Engineer: The target is a MaoC-like domain-containing protein from unclassified Chloroflexota: MYFEEFSQGDKFTTRSRVVTGTDIDIFAALTGATNALFLNEEFGKKQGFRGRIAPGMLILALAVGAQYSTGLFDHIVAFLGIDKLKFLSPVYPGDTIKYNVEVIEKRETERQGRGIVVFKWVGENQEGKSVLEAEGIFLIRKREIERA

The starting nanobody, numbered sequentially, is: QVQLVESGGGLVQAGDSLRLSCAASGRTSSVKSMAWFRQAPGKEREFVAAILLDNGETYYADSVRGRFTISKDNAKNTVNLRMNSLKSEDTAIYYCAAFPFGAVLIGRPRESLGYWGQGTQVTVSS

Here is the predicted structure of the unmutated complex.
Amino acid sequence: MYFEEFSQGDKFTTRSRVVTGTDIDIFAALTGATNALFLNEEFGKKQGFRGRIAPGMLILALAVGAQYSTGLFDHIVAFLGIDKLKFLSPVYPGDTIKYNVEVIEKRETERQGRGIVVFKWVGENQEGKSVLEAEGIFLIRKREIERA
Amino acid sequence: QVQLVESGGGLVQAGDSLRLSCAASGRTSSVKSMAWFRQAPGKEREFVAAILLDNGETYYADSVRGRFTISKDNAKNTVNLRMNSLKSEDTAIYYCAAFPFGAVLIGRPRESLGYWGQGTQVTVSS
């Protein structure tokens, strides 16, 4: 979507996605996030969880990925930042996550042809429990004005 | 580019069932999701149900969950809304919508966000 197509108060929900042990393994191998909490079921149980858990940063990356796959971000210029990030509940292999997305701010910039959109994200699992909250800040292209 | 034609509206009694259909034509390959919205007299247009066309995942407003079923008919390029246990509160103009994005628009809709049909009236008398 282009900048003009967003309005403050717009609300979307992404498709659901199963988070797998393979997702965690790939993330750990790629990033070096090889803590036993993410890779070892028995270590997770010893720490009071049901087993191994997904890294919080993986769940954040999936939030952004879910929005790219929808086409909402087809015309972004830049991902500028994340505010107010909180990890609220553990995510286990086999959990299904979807992301509720709200446009909470839309503002013009000095440079023409682009604008800033701020999205509030709430990730929720199959039980409706919040696993993540954050605000994503994006620079998004305006529709091209036909050349004179 | 995408044309939507709703059908199946009418006058029914409370407790009855009704089936709405939405036929899509034109550049339908760009459509990634379809939805039903409704507008009661004096109220804003509101989300009813949606379906993602790639995987068939469905979404419902709380007010209709368990009573309404959205489905697609790939052979006819249509999306249907089966409405069971109708109530007087379900009286509205029902609009079919098609979107070029794979997210479900849940809040207040805007005409600029997709393609919209003309609407079909559903009236539920007590």

Analyst: Every structure and every effect on binding here is computed, not measured.

Engineer: The first mutant has E57L and I106V. Binder Glu57, in CDR2, hydrogen-bonds to target Ser16, while Ile106, in CDR3, pairs backbones with target Lys11 and touches Thr13. What is the expected affinity change?

Analyst: A large predicted decrease, so the starting design stays. The mutant has no reliable placement. Leucine cannot make glutamate's side-chain hydrogen bonds, which may matter, but the two mutations cannot be judged separately.

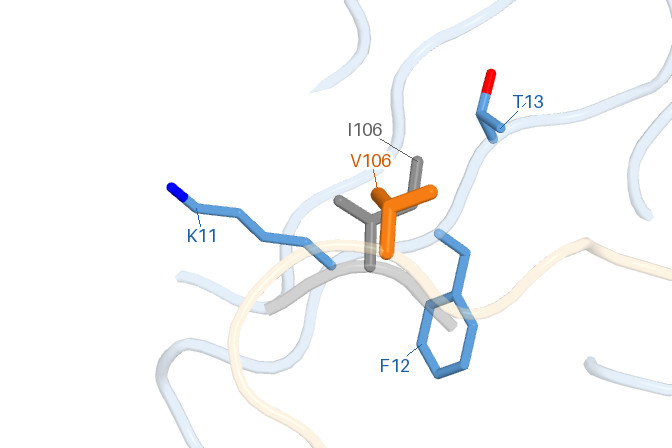
I106V beside target Lys11, Phe12 and Thr13, with the old side chain gray, the new one orange and target residues blue. The close-ups each come from a single predicted structure, whose polar contacts are dashed; some don't hold up in repeat predictions, and the text doesn't count them.

Engineer: In CDR3, binder Arg110 hydrogen-bonds to the target's Ser7 and Glu5 backbone and forms a salt bridge with its Asp10. Up, down, or flat: binding after R110S?

Analyst: Far down in the prediction, with no dependable pose. Serine is uncharged and probably too short to span those partners.

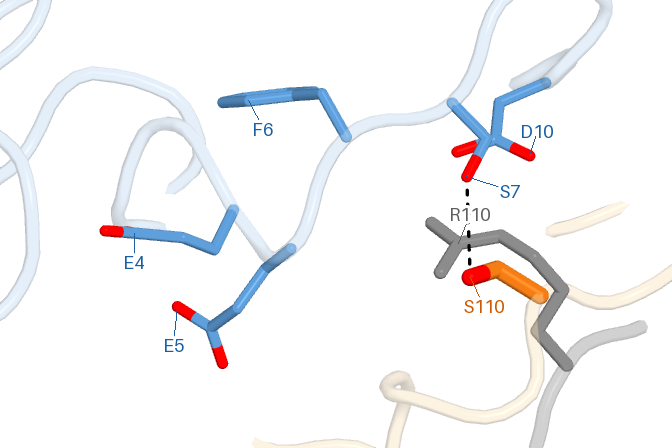
R110S with target Glu5, Ser7 and Asp10.

Engineer: R110I replaces the same arginine, with the same polar contacts. How does it alter the way the binder recognises the target?

Analyst: Predicted recognition worsens greatly, and the placement is again uncertain. Isoleucine is bulkier than serine but offers neither charge nor a side-chain donor, suggesting that this patch needs a long, positive residue. Arg110 stays.

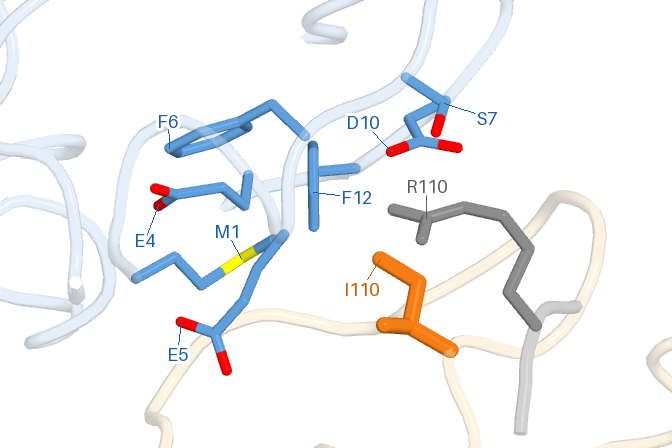
R110I with target Glu5, Ser7, Asp10 and Phe12.

Engineer: Binder Asp54, in CDR2, forms a salt bridge with target Arg15. In CDR3, Leu105 rests against target Phe12, and Leu113 grazes target Met1, Glu5 and Asp10. Quick check on D54N, L105H and L113I together: gain, loss, or wash?

Analyst: A heavy predicted loss, leaving no trustworthy complex. Removing the charge opposite Arg15 and putting a more polar group against Phe12 could both hurt, though no single mutation can be blamed.

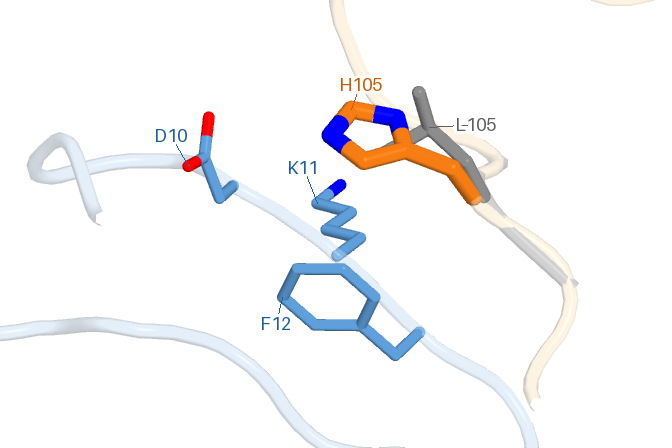
L105H near target Asp10, Lys11 and Phe12.

Engineer: Binder Phe101, in CDR3, contacts target Met1, Phe12 and Leu72, while Leu105 and Ile106 lie along the target strand from Lys11 to Thr13. What affinity change is expected for F101G, L105Y and I106L?

Analyst: A large computed decrease, without a credible pose, so the starting design remains the best so far. Glycine removes a whole hydrophobic side chain, a plausible cost, but the other mutations may contribute.

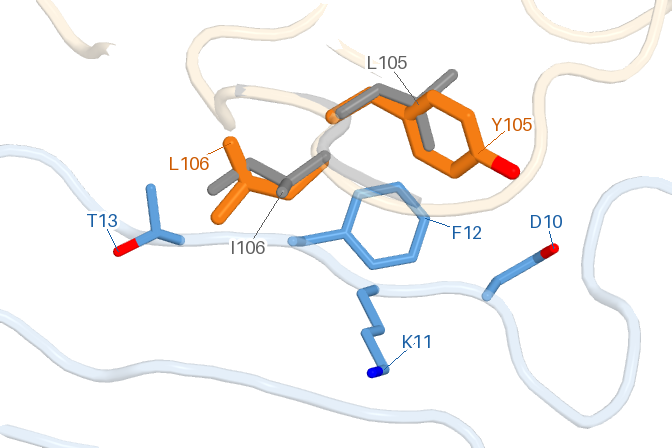
I106L and L105Y along target Asp10 to Thr13.

Engineer: In CDR3, binder Val104 pairs backbones with target Thr13, Leu105 touches target Phe12, and Gly107 just brushes target Lys11. Is binding up, down, or flat after V104L, L105V and G107R?

Analyst: Up, as modelled, and all three carry forward. Leu104 now nestles among target Phe12, Thr14, Thr70 and Leu72. Val105 takes over the backbone bond to Thr13, and Arg107 pairs with Lys11, so the strand pairing slips by one residue.

Binder Ala103 gains a backbone bond to target Arg15, while Gly102 loses its bond to target Thr70 and Phe101 leaves Phe12 and Leu72. The new register may let leucine fill the hydrophobic patch better, but the credit belongs to the set.

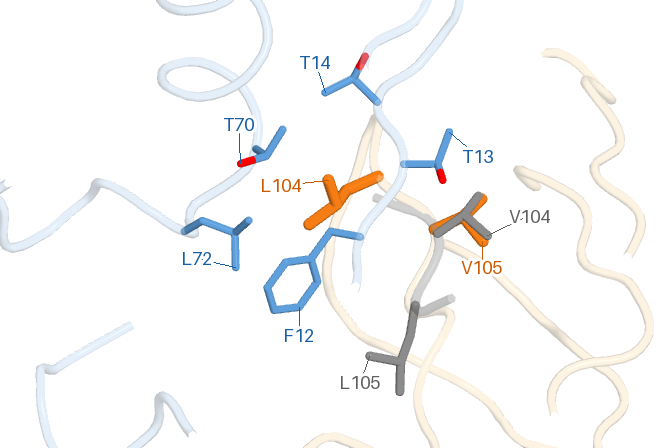
V104L and L105V with target Phe12, Thr13, Thr14, Thr70 and Leu72, the old binder laid onto the new pose.

Engineer: Binder Ile106 now sits against target Phe12. How does I106P alter recognition?

Analyst: Predicted recognition improves, making this the best design so far. Pro106 keeps the Phe12 contact. Binder Arg108 moves from target Gln8 and Asp10 to Lys11, and Arg110 loses its salt bridge. Those contacts don't explain the gain, though proline may stiffen the loop in a suitable shape. After the register shift, position 106 no longer pairs backbones with Lys11, so proline's missing amide hydrogen probably costs little.

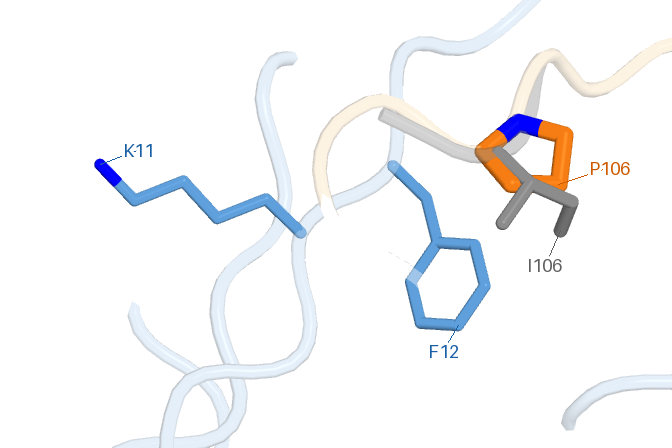
I106P beside target Lys11 and Phe12.

Engineer: In CDR2, binder Tyr59 leans on target Thr13 and hydrogen-bonds to the Thr14 backbone. Y59A: gain, loss, or wash?

Analyst: A large predicted loss, with no convincing placement. Alanine lacks both the ring and the hydroxyl, which likely hold CDR2 against this strand.

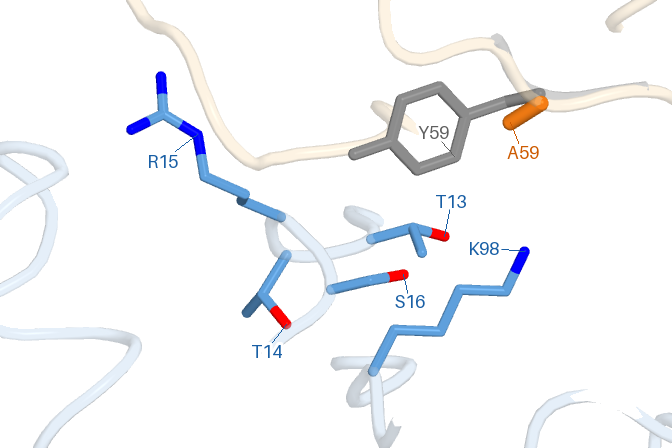
Y59A laid onto the earlier design's pose, with target Thr13 to Ser16 and Lys98.

Engineer: Binder Gly102 only skims target Ser69 and Thr70, and Arg110 still hydrogen-bonds to target Glu5 and Ser7. What is the expected affinity change for G102P with R110K?

Analyst: A predicted increase, and both are kept. Pro102 rests on Thr70, in a target helix. Lys110 retains the hydrogen bonds and restores the salt bridge to target Asp10, while binder Arg108 moves from target Lys11 back to Gln8. Unlike serine or isoleucine, lysine preserves reach and charge, although the proline could equally account for the gain.

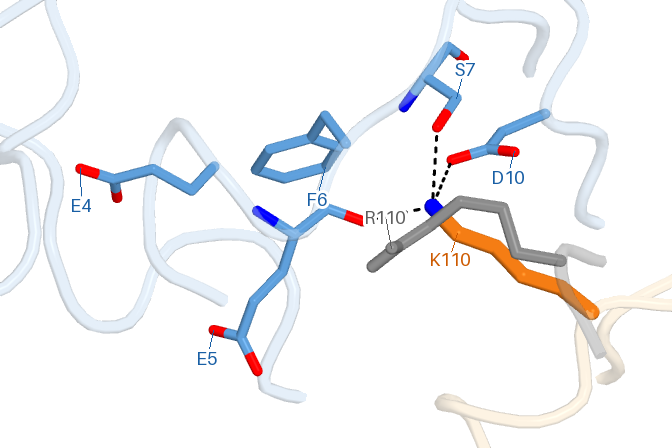
R110K with target Glu5, Ser7 and Asp10.

Engineer: Binder Arg107 pairs with target Lys11 and touches Thr13. Binder Arg108 bonds to the target's Gln8 backbone, touches Gly9 and forms a salt bridge with Asp10. Up, down, or flat after R107N and R108N?

Analyst: Predicted binding is far down, and no reliable pose emerges. Asparagine can still pair backbones, so lost length or positive charge is the likelier cause, at either position or both.

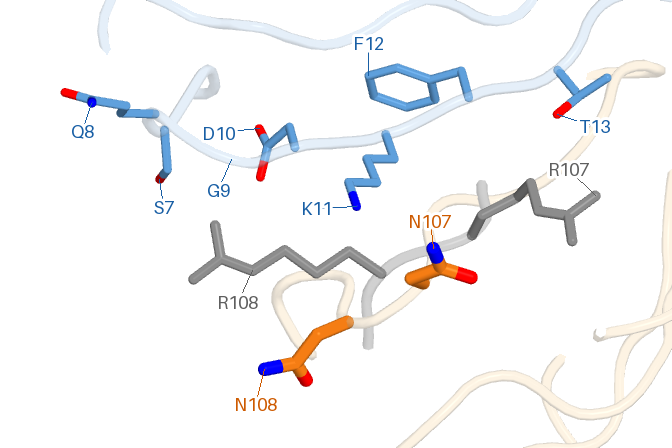
R107N and R108N laid onto the earlier design's pose, along target Ser7 to Thr13.

Engineer: Back to binder Tyr59, against target Thr13 and bonded to the Thr14 backbone. What does Y59W do to recognition?

Analyst: It worsens sharply in the prediction. Trp59 touches target Thr13 and Lys98, but the hydrogen bond is gone. An aromatic ring alone seems insufficient, and together with the alanine result this points to tyrosine's hydroxyl or its particular size.

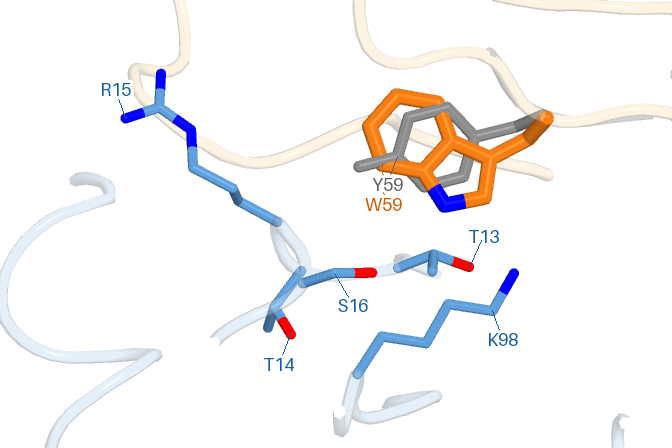
Y59W near target Thr13, Thr14 and Lys98.

Engineer: Y59T replaces that same tyrosine, and P106V replaces the binder proline on target Phe12. Together, are they a gain, loss, or wash?

Analyst: A large computed loss, so neither is kept. The pose shifts, and Thr59 makes no consistent contact. Val106 pairs backbones with target Lys11, as Ile106 does in the starting design. Binder Phe101 and Ala103 return to Phe12, while Leu104 loses it and Ala103 leaves target Arg15. The loop appears to slide toward its old register, and threonine's hydroxyl probably falls short of the strand. Either could be responsible.

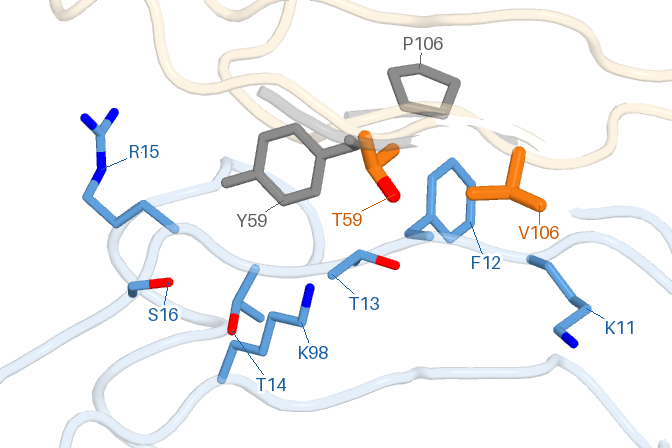
Y59T and P106V with target Lys11 to Ser16 and Lys98.

Engineer: Binder Leu104 sits among target Phe12, Thr14, Thr70 and Leu72, and Arg107 lies against target Lys11 and Thr13. What affinity change is expected from L104K with R107N?

Analyst: A steep predicted decrease, with the placement unresolved. Putting lysine's charge into a largely hydrophobic patch is probably costly. However, R107N also appears in the double asparagine mutant and may share the blame.

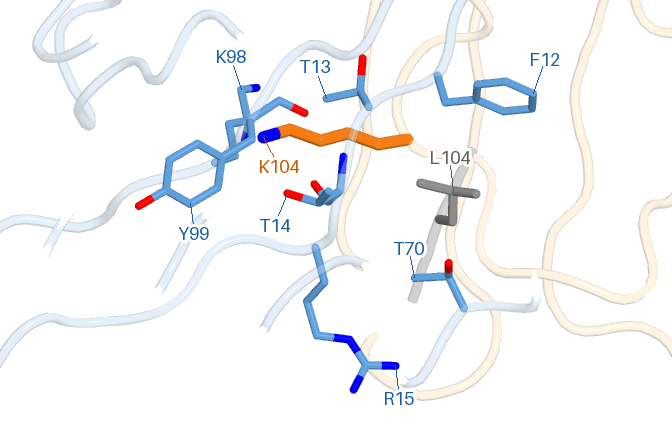
L104K laid onto the earlier design's pose, near target Phe12, Thr14 and Thr70.

Engineer: In CDR3, binder Ala103 touches target Arg15 and pairs backbones with it. Up, down, or flat: binding after A103G?

Analyst: Up, by prediction, giving a new best design so far. Gly103 keeps the backbone bond and gives up the side-chain contact, so contacts alone don't explain it. Glycine may adopt the required backbone angles more easily.

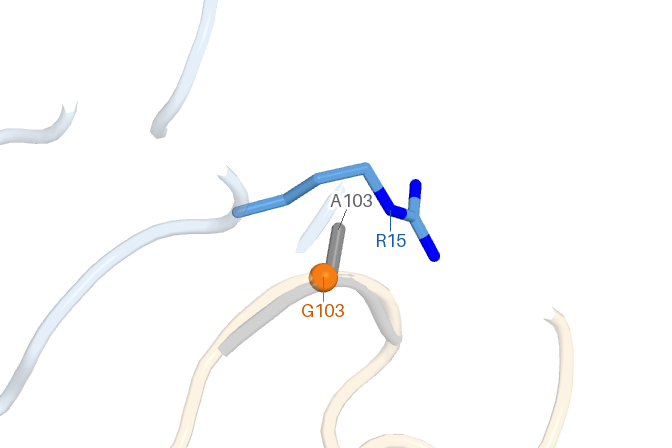
A103G beside target Arg15.

Engineer: In CDR2, binder Leu52 touches target Arg15, Glu57 touches it too and bonds to target Ser16, and Tyr59 holds target Thr13 and Thr14. How do L52E, E57L and Y59F alter recognition?

Analyst: Modelled recognition becomes much worse, with no dependable complex, and the mutations are dropped. Positions 57 and 59 lose their hydrogen-bonding groups, and a possible charge pair between Glu52 and Arg15 apparently doesn't compensate. Their individual effects are unknown.

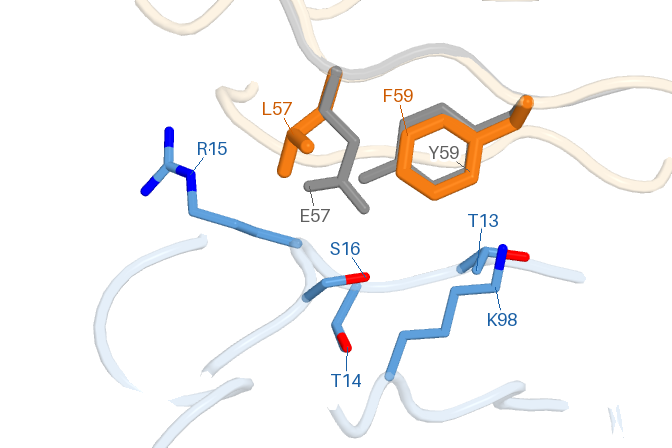
Y59F and E57L laid onto the earlier design's pose, with target Thr13 to Ser16 and Lys98.

Engineer: Which design is best overall?

Analyst: The one carrying G102P, A103G, V104L, L105V, I106P, G107R and R110K. It has a confidently modelled interface and is predicted to bind far better than the start: QVQLVESGGGLVQAGDSLRLSCAASGRTSSVKSMAWFRQAPGKEREFVAAILLDNGETYYADSVRGRFTISKDNAKNTVNLRMNSLKSEDTAIYYCAAFPFPGLVPRRPKESLGYWGQGTQVTVSS

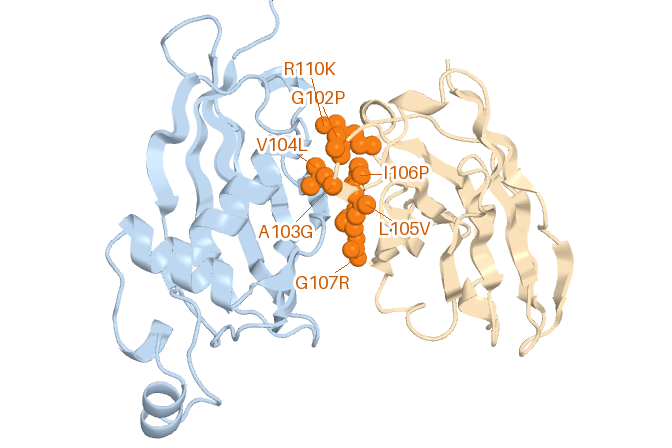
The whole final complex, target pale blue and binder pale orange, with side chains that differ from the start as orange spheres.

Engineer: What does this target want from a binder?

Analyst: The predictions favor a CDR3 whose backbone pairs with target Arg15, Thr13 and Lys11 through binder positions 103, 105 and 107. In that register, they favor glycine at 103, hydrophobic leucine at 104 by target Phe12 and Leu72, and proline at 106. Binder Pro102 and Val105 fit too, although they, like Leu104, arrive only in combinations.

Long, positive side chains suit binder positions 107, 108 and 110, with lysine or arginine at 110 reaching target Glu5, Ser7 and Asp10. In CDR2, the predictions favor keeping Tyr59 and, less certainly, Leu52, Asp54 and Glu57 around target Arg15 and Ser16.

They most directly disfavor short, neutral residues at 110 and alanine or tryptophan at 59. The combined mutants also caution against a charge at 104, asparagines at 107 and 108, and stripping polar groups from CDR2.